The target is a bacterial polymerase nucleotidyl transferase domain-containing protein.

Target sequence: MQTAALDLPAEQIAEFCRKWQIQRLWLFGSVLRDDVSPHSDVDVLVEFAPEARWNLLDLAGIEQELSALIGRTVDLVDRQSVEQSDNWIRRQHILATARLWYAAR

Starting nanobody (VHH) binder, numbered sequentially along the chain: QVQLVESGGGLVQAGGSLRLSCAASGYTSSLNNMGWYRQAPGKERELVAGIQLSVGVTYYADSVKGRFTISRDNAKNTVYLQMNSLKPEDTAVYYCAAKSFGPGDYDYWGQGTQVTVSS

A model of the two together, with the target as the first chain:
Amino acid sequence: MQTAALDLPAEQIAEFCRKWQIQRLWLFGSVLRDDVSPHSDVDVLVEFAPEARWNLLDLAGIEQELSALIGRTVDLVDRQSVEQSDNWIRRQHILATARLWYAAR
Amino acid sequence: QVQLVESGGGLVQAGGSLRLSCAASGYTSSLNNMGWYRQAPGKERELVAGIQLSVGVTYYADSVKGRFTISRDNAKNTVYLQMNSLKPEDTAVYYCAAKSFGPGDYDYWGQGTQVTVSS
Repeated sequence: MQTAALDLPAEQIAEFCRKWQIQRLWLFGSVLRDDVSPHSDVDVLVEFAPEARWNLLDLAGIEQELSALIGRTVDLVDRQSVEQSDNWIRRQHILATARLWYAAR
Repeated sequence: QVQLVESGGGLVQAGGSLRLSCAASGYTSSLNNMGWYRQAPGKERELVAGIQLSVGVTYYADSVKGRFTISRDNAKNTVYLQMNSLKPEDTAVYYCAAKSFGPGDYDYWGQGTQVTVSS
């Protein structure tokens, strides 16, 4: 984990991820740059357990709950959606540059 | 084991307002989402507005943004849909829907309440 703007208790993140059946979280985008503003949105890539099919309102709730937990606006992006995207340039960039934040277990 | 009861539908002139209510009873502590769908004759059922019960995040269909507001009363397990600036195309049966915490879609539905907007 690298970013001076995000200093979070690991247990609170782990509890959140267990609640929502999250297997992995990554950071990507501007939060990984050295010049990131403490007011910038935080781009988060999420991988849910295979059986966890959250509806759109739940995904919005997850995003808002995580935003509240870290004190920053979160833009939550589902990894499965990225892997299935026709936009191969964005897909490769996100998947190649994302940094692991949390993994279950 | 959750029952949903809608009320507040009726006939209203274009430009008018109505407020729909959906009261939930039973194992309501397990509920995670509540929302309003509508279905006009010959059309597919569409989600109009929804609210995530833990953090209060809301959703609105583009066709109703700025005119409809979903809200909740935690003490009464009731969700409201305030419908302002009503148009004839808002005419439909409005259904309250809810789901328990967990993956998946809505699994509890009310009987529906008719909203008719006359021109």

All structures and outcomes described here come from computational prediction, and none has been measured.

The first candidate carries F101H in the binder's CDR3, where the phenylalanine rests against the target's K19, W20 and W54. Computed binding goes down. The histidine variant cannot be placed on the target with confidence. Two tryptophans and the hydrocarbon stem of a lysine offer a largely nonpolar surface, which probably suits a phenyl ring better than a smaller, more polar imidazole.

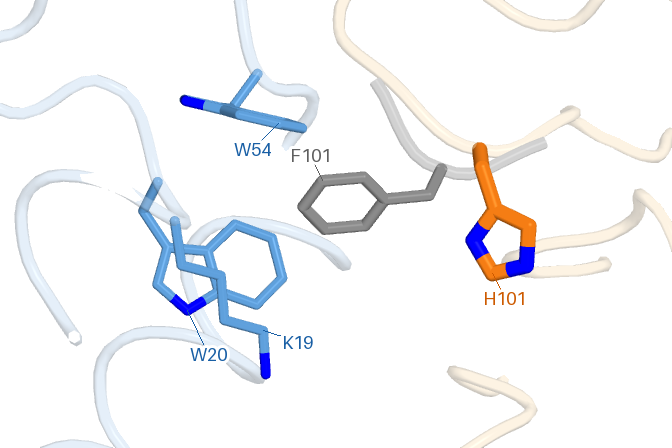
F101H is shown beside target K19, W20 and W54, with the old side chain in gray, the new one in orange and the target's residues in blue. Dashes in these pictures mark polar contacts in a single prediction; the text counts only contacts that most of the models share.

In CDR2, Q52H replaces a glutamine that lies against target L57 and G61. This candidate is expected to be a weaker binder than the starting design. The histidine keeps the contact with G61 but loses L57, perhaps because a rigid ring cannot follow the helix surface as a flexible glutamine can.

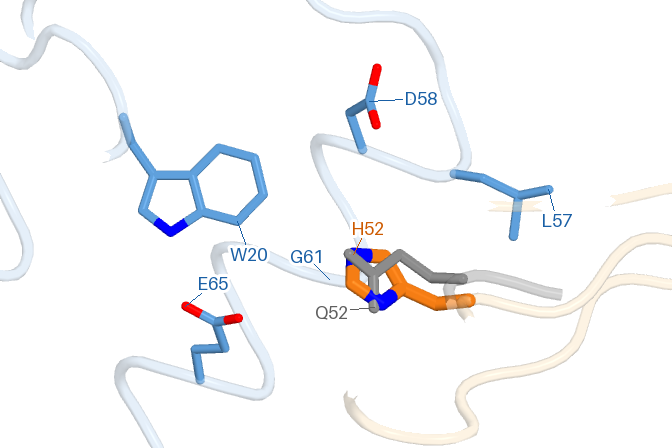
Q52H is shown with target W20, L57, D58, G61 and E65.

F101Q exchanges the binder's ring on target K19, W20 and W54 for an amide. Predicted affinity falls. Q101 makes no lasting contact with the target, and a new contact between binder K99 and target N55 does not compensate. As with histidine, a polar group seems a poor partner for the tryptophans.

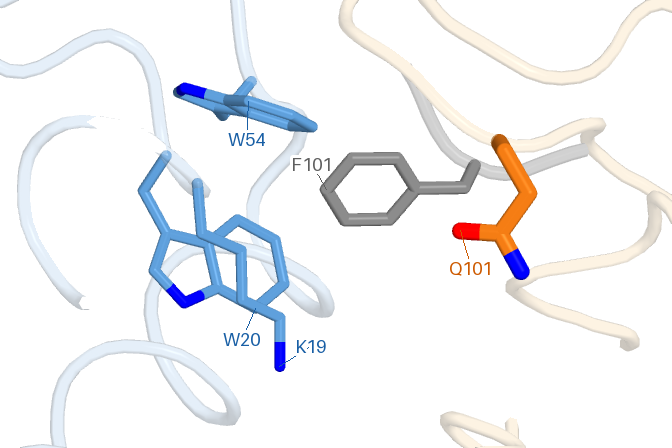
F101Q is shown beside target K19, W20 and W54.

The next candidate combines Y59F, at a CDR2 tyrosine that only grazes target L57, with F101L, at the ring on target K19, W20 and W54. Predicted binding is reduced, and no reliable arrangement of the complex emerges. Leucine is nonpolar but lacks a flat aromatic face, so shape may matter at binder position 101, although Y59F could also be responsible.

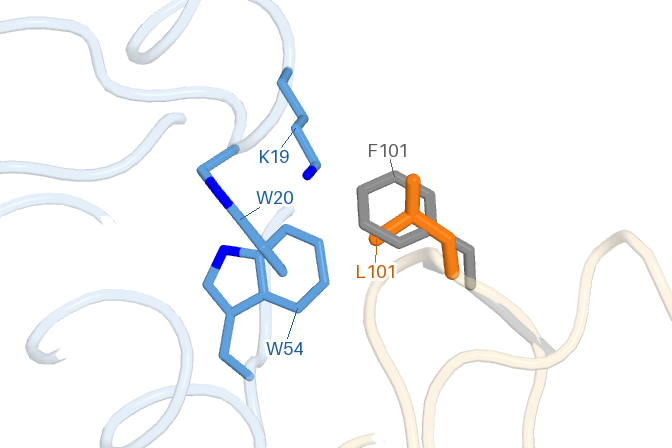
F101L is shown beside target K19, W20 and W54.

P103V changes a CDR3 proline that nestles against target Q21, A52, R53 and W54. Computed binding goes down sharply. The variant's position on the target is uncertain, so the valine's contacts cannot be read. Proline restricts the backbone, and it may hold the loop so that its neighbor G104 can form a backbone-to-backbone hydrogen bond with target R53.

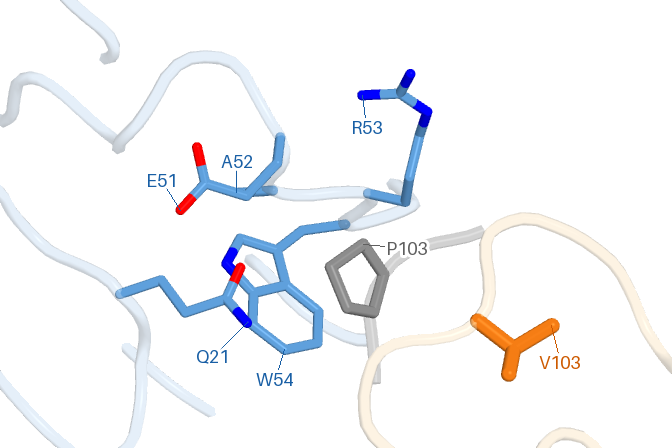
P103V is shown with target Q21, E51, A52, R53 and W54.

In CDR1, N33W replaces an asparagine that hydrogen bonds to target N55 and D58 and leans on L57. The candidate is predicted to bind much more weakly, and it has no dependable placement on the target. A bulky indole probably cannot fit this site or reproduce the hydrogen bonds of a compact amide.

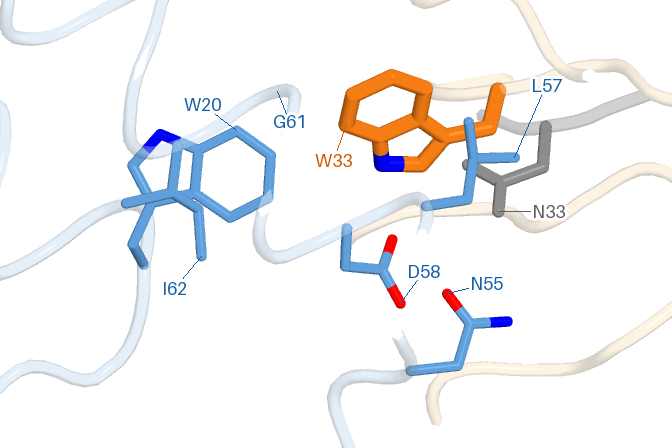
N33W is shown with target W20, N55, L57, D58, G61 and I62.

P103M puts a long, flexible side chain in place of the binder's proline against target Q21, A52, R53 and W54. Predicted affinity falls steeply, with no trustworthy model of the complex. Methionine and valine are both nonpolar, which suggests that proline contributes through its compact ring and backbone constraint more than through hydrophobicity alone.

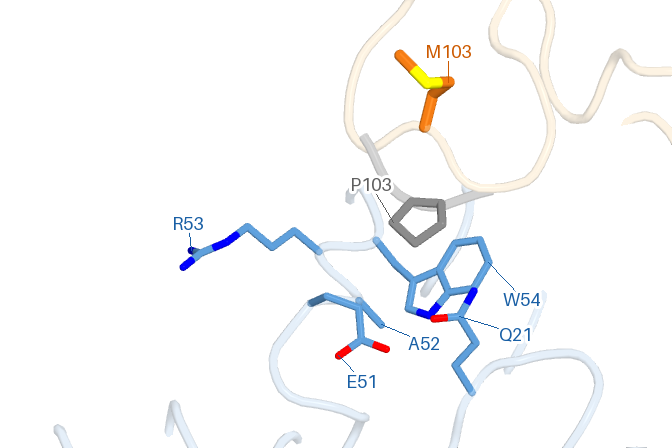
P103M is laid onto the earlier design's pose, with target Q21, E51, A52, R53 and W54.

Y106F removes the hydroxyl from a CDR3 tyrosine that makes only glancing contact with target N55 and L57. Predicted binding is greatly improved, and this becomes the best design so far, so Y106F is carried forward. F106 touches the same residues just as lightly, but neighboring binder D105 gains a hydrogen bond to target N55. Losing the hydroxyl may let the loop settle more comfortably beside the target's leucine, though the contacts hardly explain so large a gain.

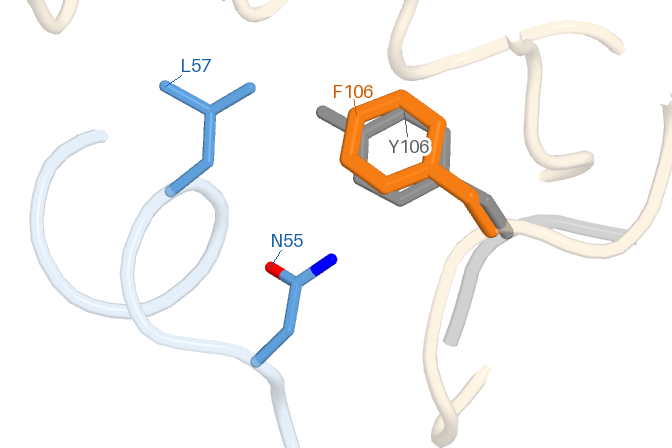
Y106F is shown beside target N55 and L57.

On this background, I51L and S54R are made together in CDR2. Binder I51 brushes target L57, and binder S54 brushes target E65. The candidate is predicted to bind more weakly than the best design so far. L51 keeps the marginal contact, while R54 lies close to target K19. Repulsion between these positive charges is a plausible cause, but this pair alone cannot separate the substitutions.

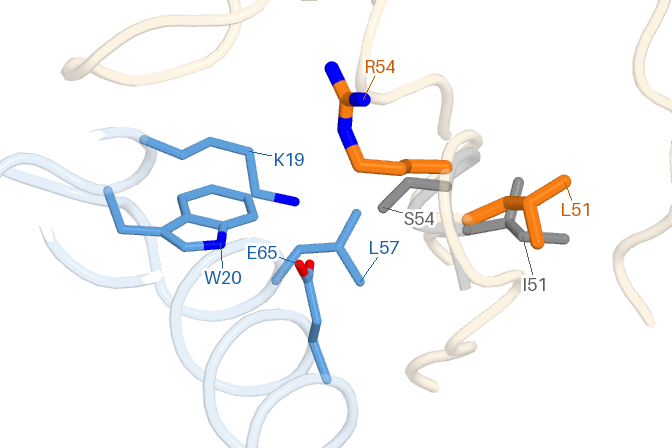
S54R and I51L are shown with target K19, W20, L57 and E65.

Another candidate joins T58L, at a CDR2 threonine that scarcely reaches target L57, with F101Y, which adds a hydroxyl to the ring on target K19, W20 and W54. Computed binding goes down. Neither new side chain stays in contact with the target. Binder Q52 gains a hydrogen bond to target D58 and binder V57 meets target G61, but binder D105 loses its bond to target N55. A hydroxyl disturbing the tryptophan patch would fit the earlier results at position 101, although T58L may contribute.

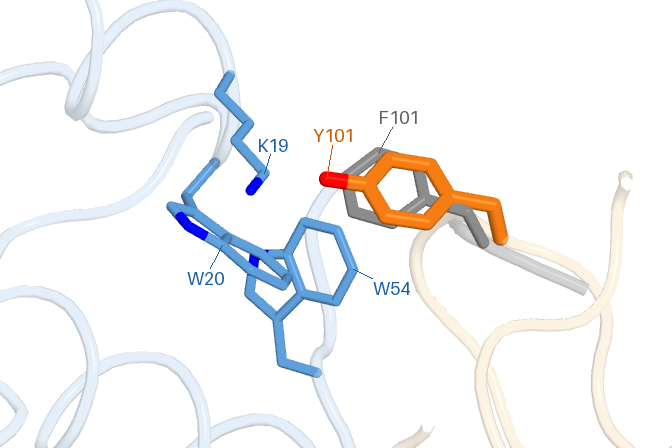
F101Y is shown beside target K19, W20 and W54.

Q52F and F101R together alter the binder's glutamine on target L57 and G61 and its phenylalanine on target K19, W20 and W54. The result is expected to be a far weaker binder, and its docking is unresolved. Arginine would bring a positive charge toward K19, and phenylalanine might crowd the helix at G61. Either or both could account for the loss.

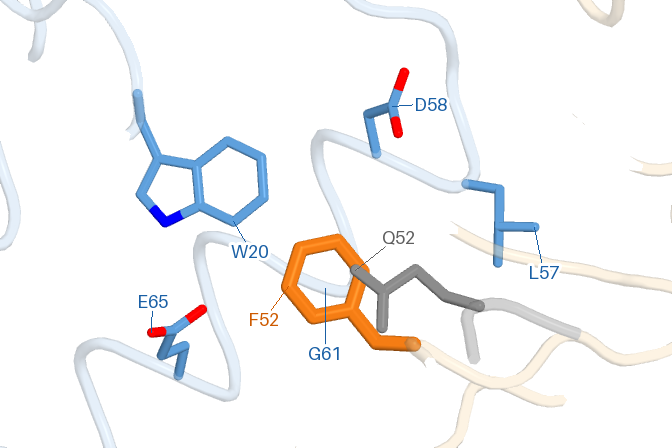
Q52F is shown with target W20, L57, D58, G61 and E65.

I51L is now made alone, changing the branching of a CDR2 side chain at the fringe of target L57. Predicted binding is essentially unchanged, and the substitution is not kept. Leucine makes the same faint contact as isoleucine. This points to S54R as the likely source of the loss when the two were paired.

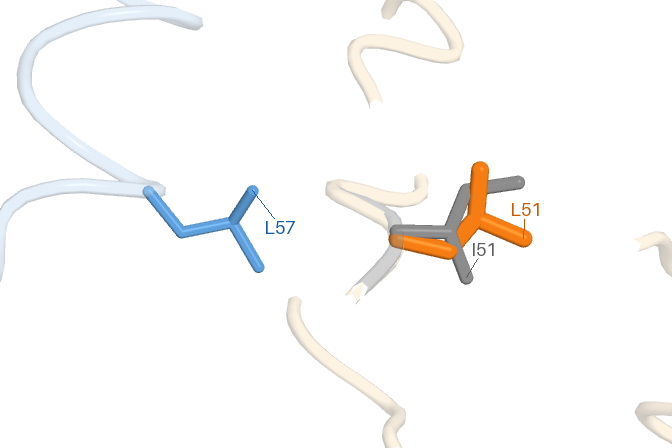
I51L is shown beside target L57.

V57N places an amide where a CDR2 valine sits against target A60 and Q64. Predicted affinity falls. The asparagine retains only Q64. The backbone of binder T58 gains a hydrogen bond to that residue, and binder Y59 settles against target L56 and A60. However, binder N32 loses its hydrogen bond to target D58, and binder N33 and D105 lose theirs to target N55. The binder appears to shift toward its CDR2 side at the expense of the other loops.

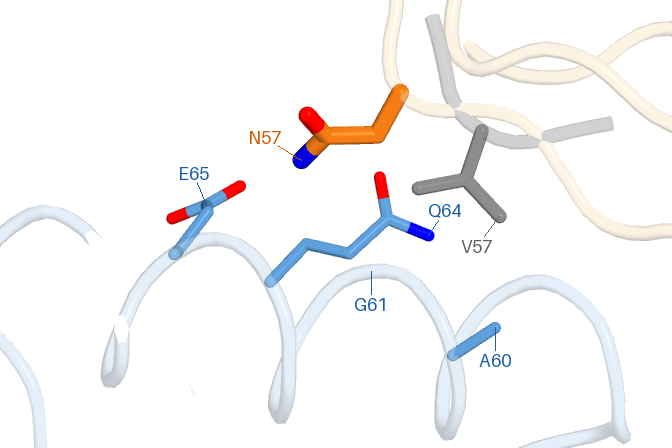
V57N is shown with target A60, G61, Q64 and E65.

Next, N32D is paired with I51L. In CDR1, N32 hydrogen bonds to target D58, while binder I51 skims target L57. Computed binding goes up, and both substitutions join Y106F in the best design so far. The local contacts do not explain this: L51 remains marginal, and D32 trades the hydrogen bond for a negative charge near the equally negative D58. Elsewhere, binder Q52 gains a hydrogen bond to D58, and binder V57 and Y59 gain packing against target G61 and L56, respectively, while binder D105 loses its bond to target N55. Since I51L alone is neutral, N32D probably drives the gain, by itself or together with L51, perhaps by letting CDR2 seat more closely.

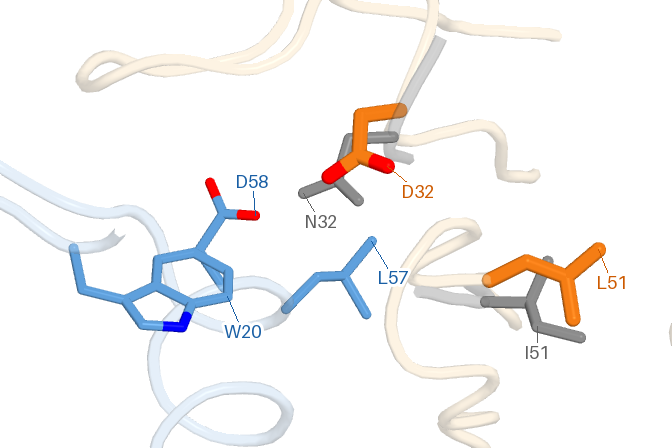
N32D and I51L are shown with target W20, L57 and D58.

N33D and Y59V follow. Binder N33 hydrogen bonds to target N55 and D58 and touches L57, while binder Y59 now covers target L56 and L57. Predicted binding is greatly reduced. D33 keeps the contacts with N55 and L57, but faces D58 with a like charge in place of a hydrogen bond. V59 loses L56, and binder Q52 no longer bonds to D58. A further carboxylate beside binder D32 may be too much negative charge here, though the smaller side chain at position 59 could share the blame.

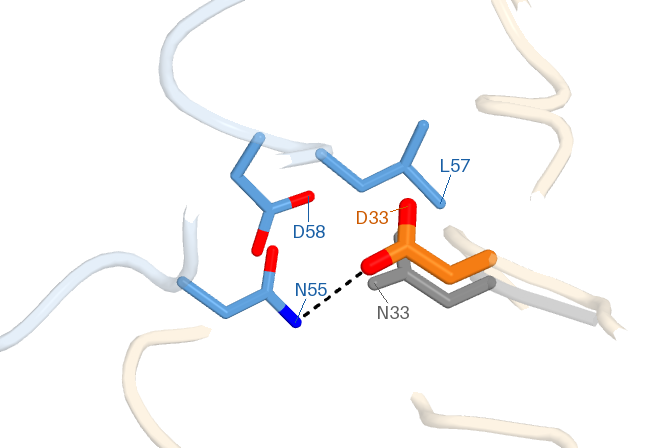
N33D is shown with target N55, L57 and D58.

N33H is combined with F106E, changing the binder's asparagine at target N55, L57 and D58 and a CDR3 phenylalanine that now rests on target L57. Predicted affinity falls a long way, and the model finds no convincing bound arrangement. Histidine may miss the amide's hydrogen-bonding geometry, and glutamate would put a charge against a nonpolar leucine. Their effects cannot be told apart.

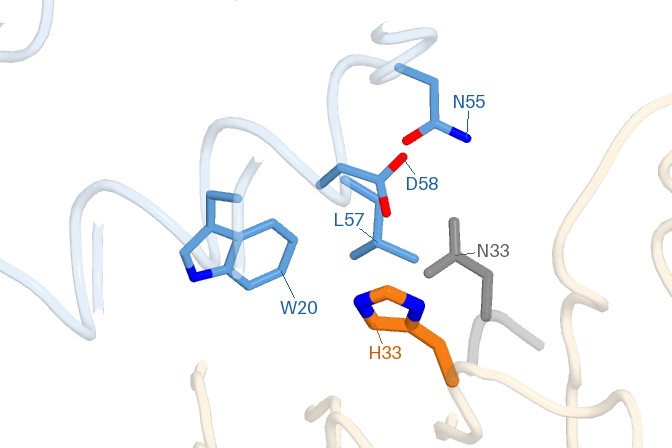
N33H is shown with target W20, N55, L57 and D58.

V55D replaces a CDR2 valine that now fits among target W20, G61, Q64 and E65. This candidate is predicted to bind far more weakly, and where it would sit is unclear. Aspartate probably gives up nonpolar packing while bringing a partly buried negative charge close to E65.

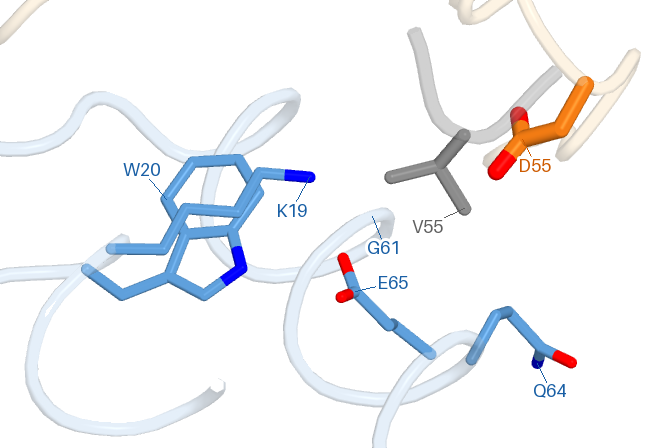
V55D is shown with target K19, W20, G61, Q64 and E65.

Q52P and F101P put prolines into CDR2 and CDR3. Binder Q52 touches target L57 and hydrogen bonds to D58, and binder F101 lies on target K19, W20 and W54. Computed binding goes down markedly, leaving no well-defined complex. Proline can supply neither the amide's hydrogen bond nor the aromatic face, and it may distort either loop, so the loss cannot be assigned to one site.

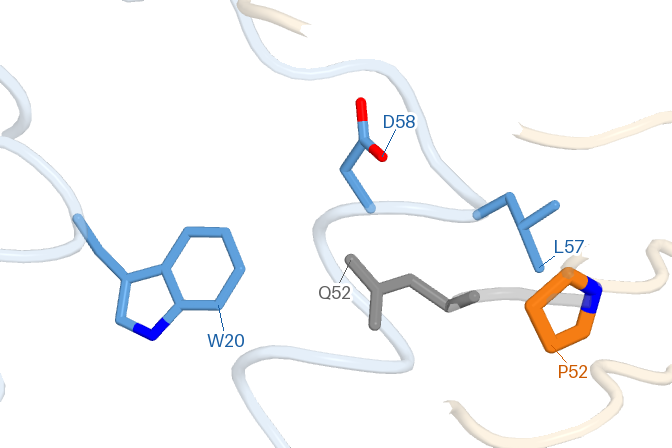
Q52P is shown with target W20, L57 and D58.

The best design overall carries N32D, I51L and Y106F. It is predicted to bind much more tightly than the starting nanobody, with an interface modelled at moderate confidence.

Final sequence: QVQLVESGGGLVQAGGSLRLSCAASGYTSSLDNMGWYRQAPGKERELVAGLQLSVGVTYYADSVKGRFTISRDNAKNTVYLQMNSLKPEDTAVYYCAAKSFGPGDFDYWGQGTQVTVSS

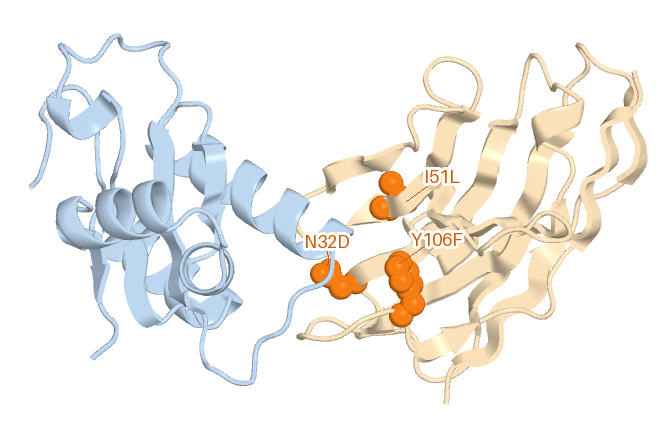
The whole final complex is shown with the target in pale blue, the binder in pale orange and the side chains that differ from the start as orange spheres.

Against this target, the predictions favor a binder that surrounds target L57 with close packing and gives the adjacent D58 polar partners. Binder N33, Q52, Y59, F106 and framework L47 all meet the leucine, and phenylalanine is strongly preferred to tyrosine at position 106. The amides of binder N33 and Q52 hydrogen bond to D58, while binder K99 forms a salt bridge with it. Aspartate at binder position 32 is favored in the company of L51, despite its charge and for reasons that remain uncertain.

Around this center, the predictions favor phenylalanine at binder position 101 against target W20 and W54, and proline at 103 against the target's A52 to W54 loop, next to the backbone hydrogen bond from binder G104. Small nonpolar side chains, here the valines at binder positions 55 and 57, suit the target helix from A60 to E65. The predictions disfavor polar replacements at binder positions 55, 57 and 101, rings in place of the amides at 33 and 52, and loss of the proline at 103. On the less certain evidence of paired substitutions, they also argue against a positive charge at binder position 54 and a negative one at 33 or 106.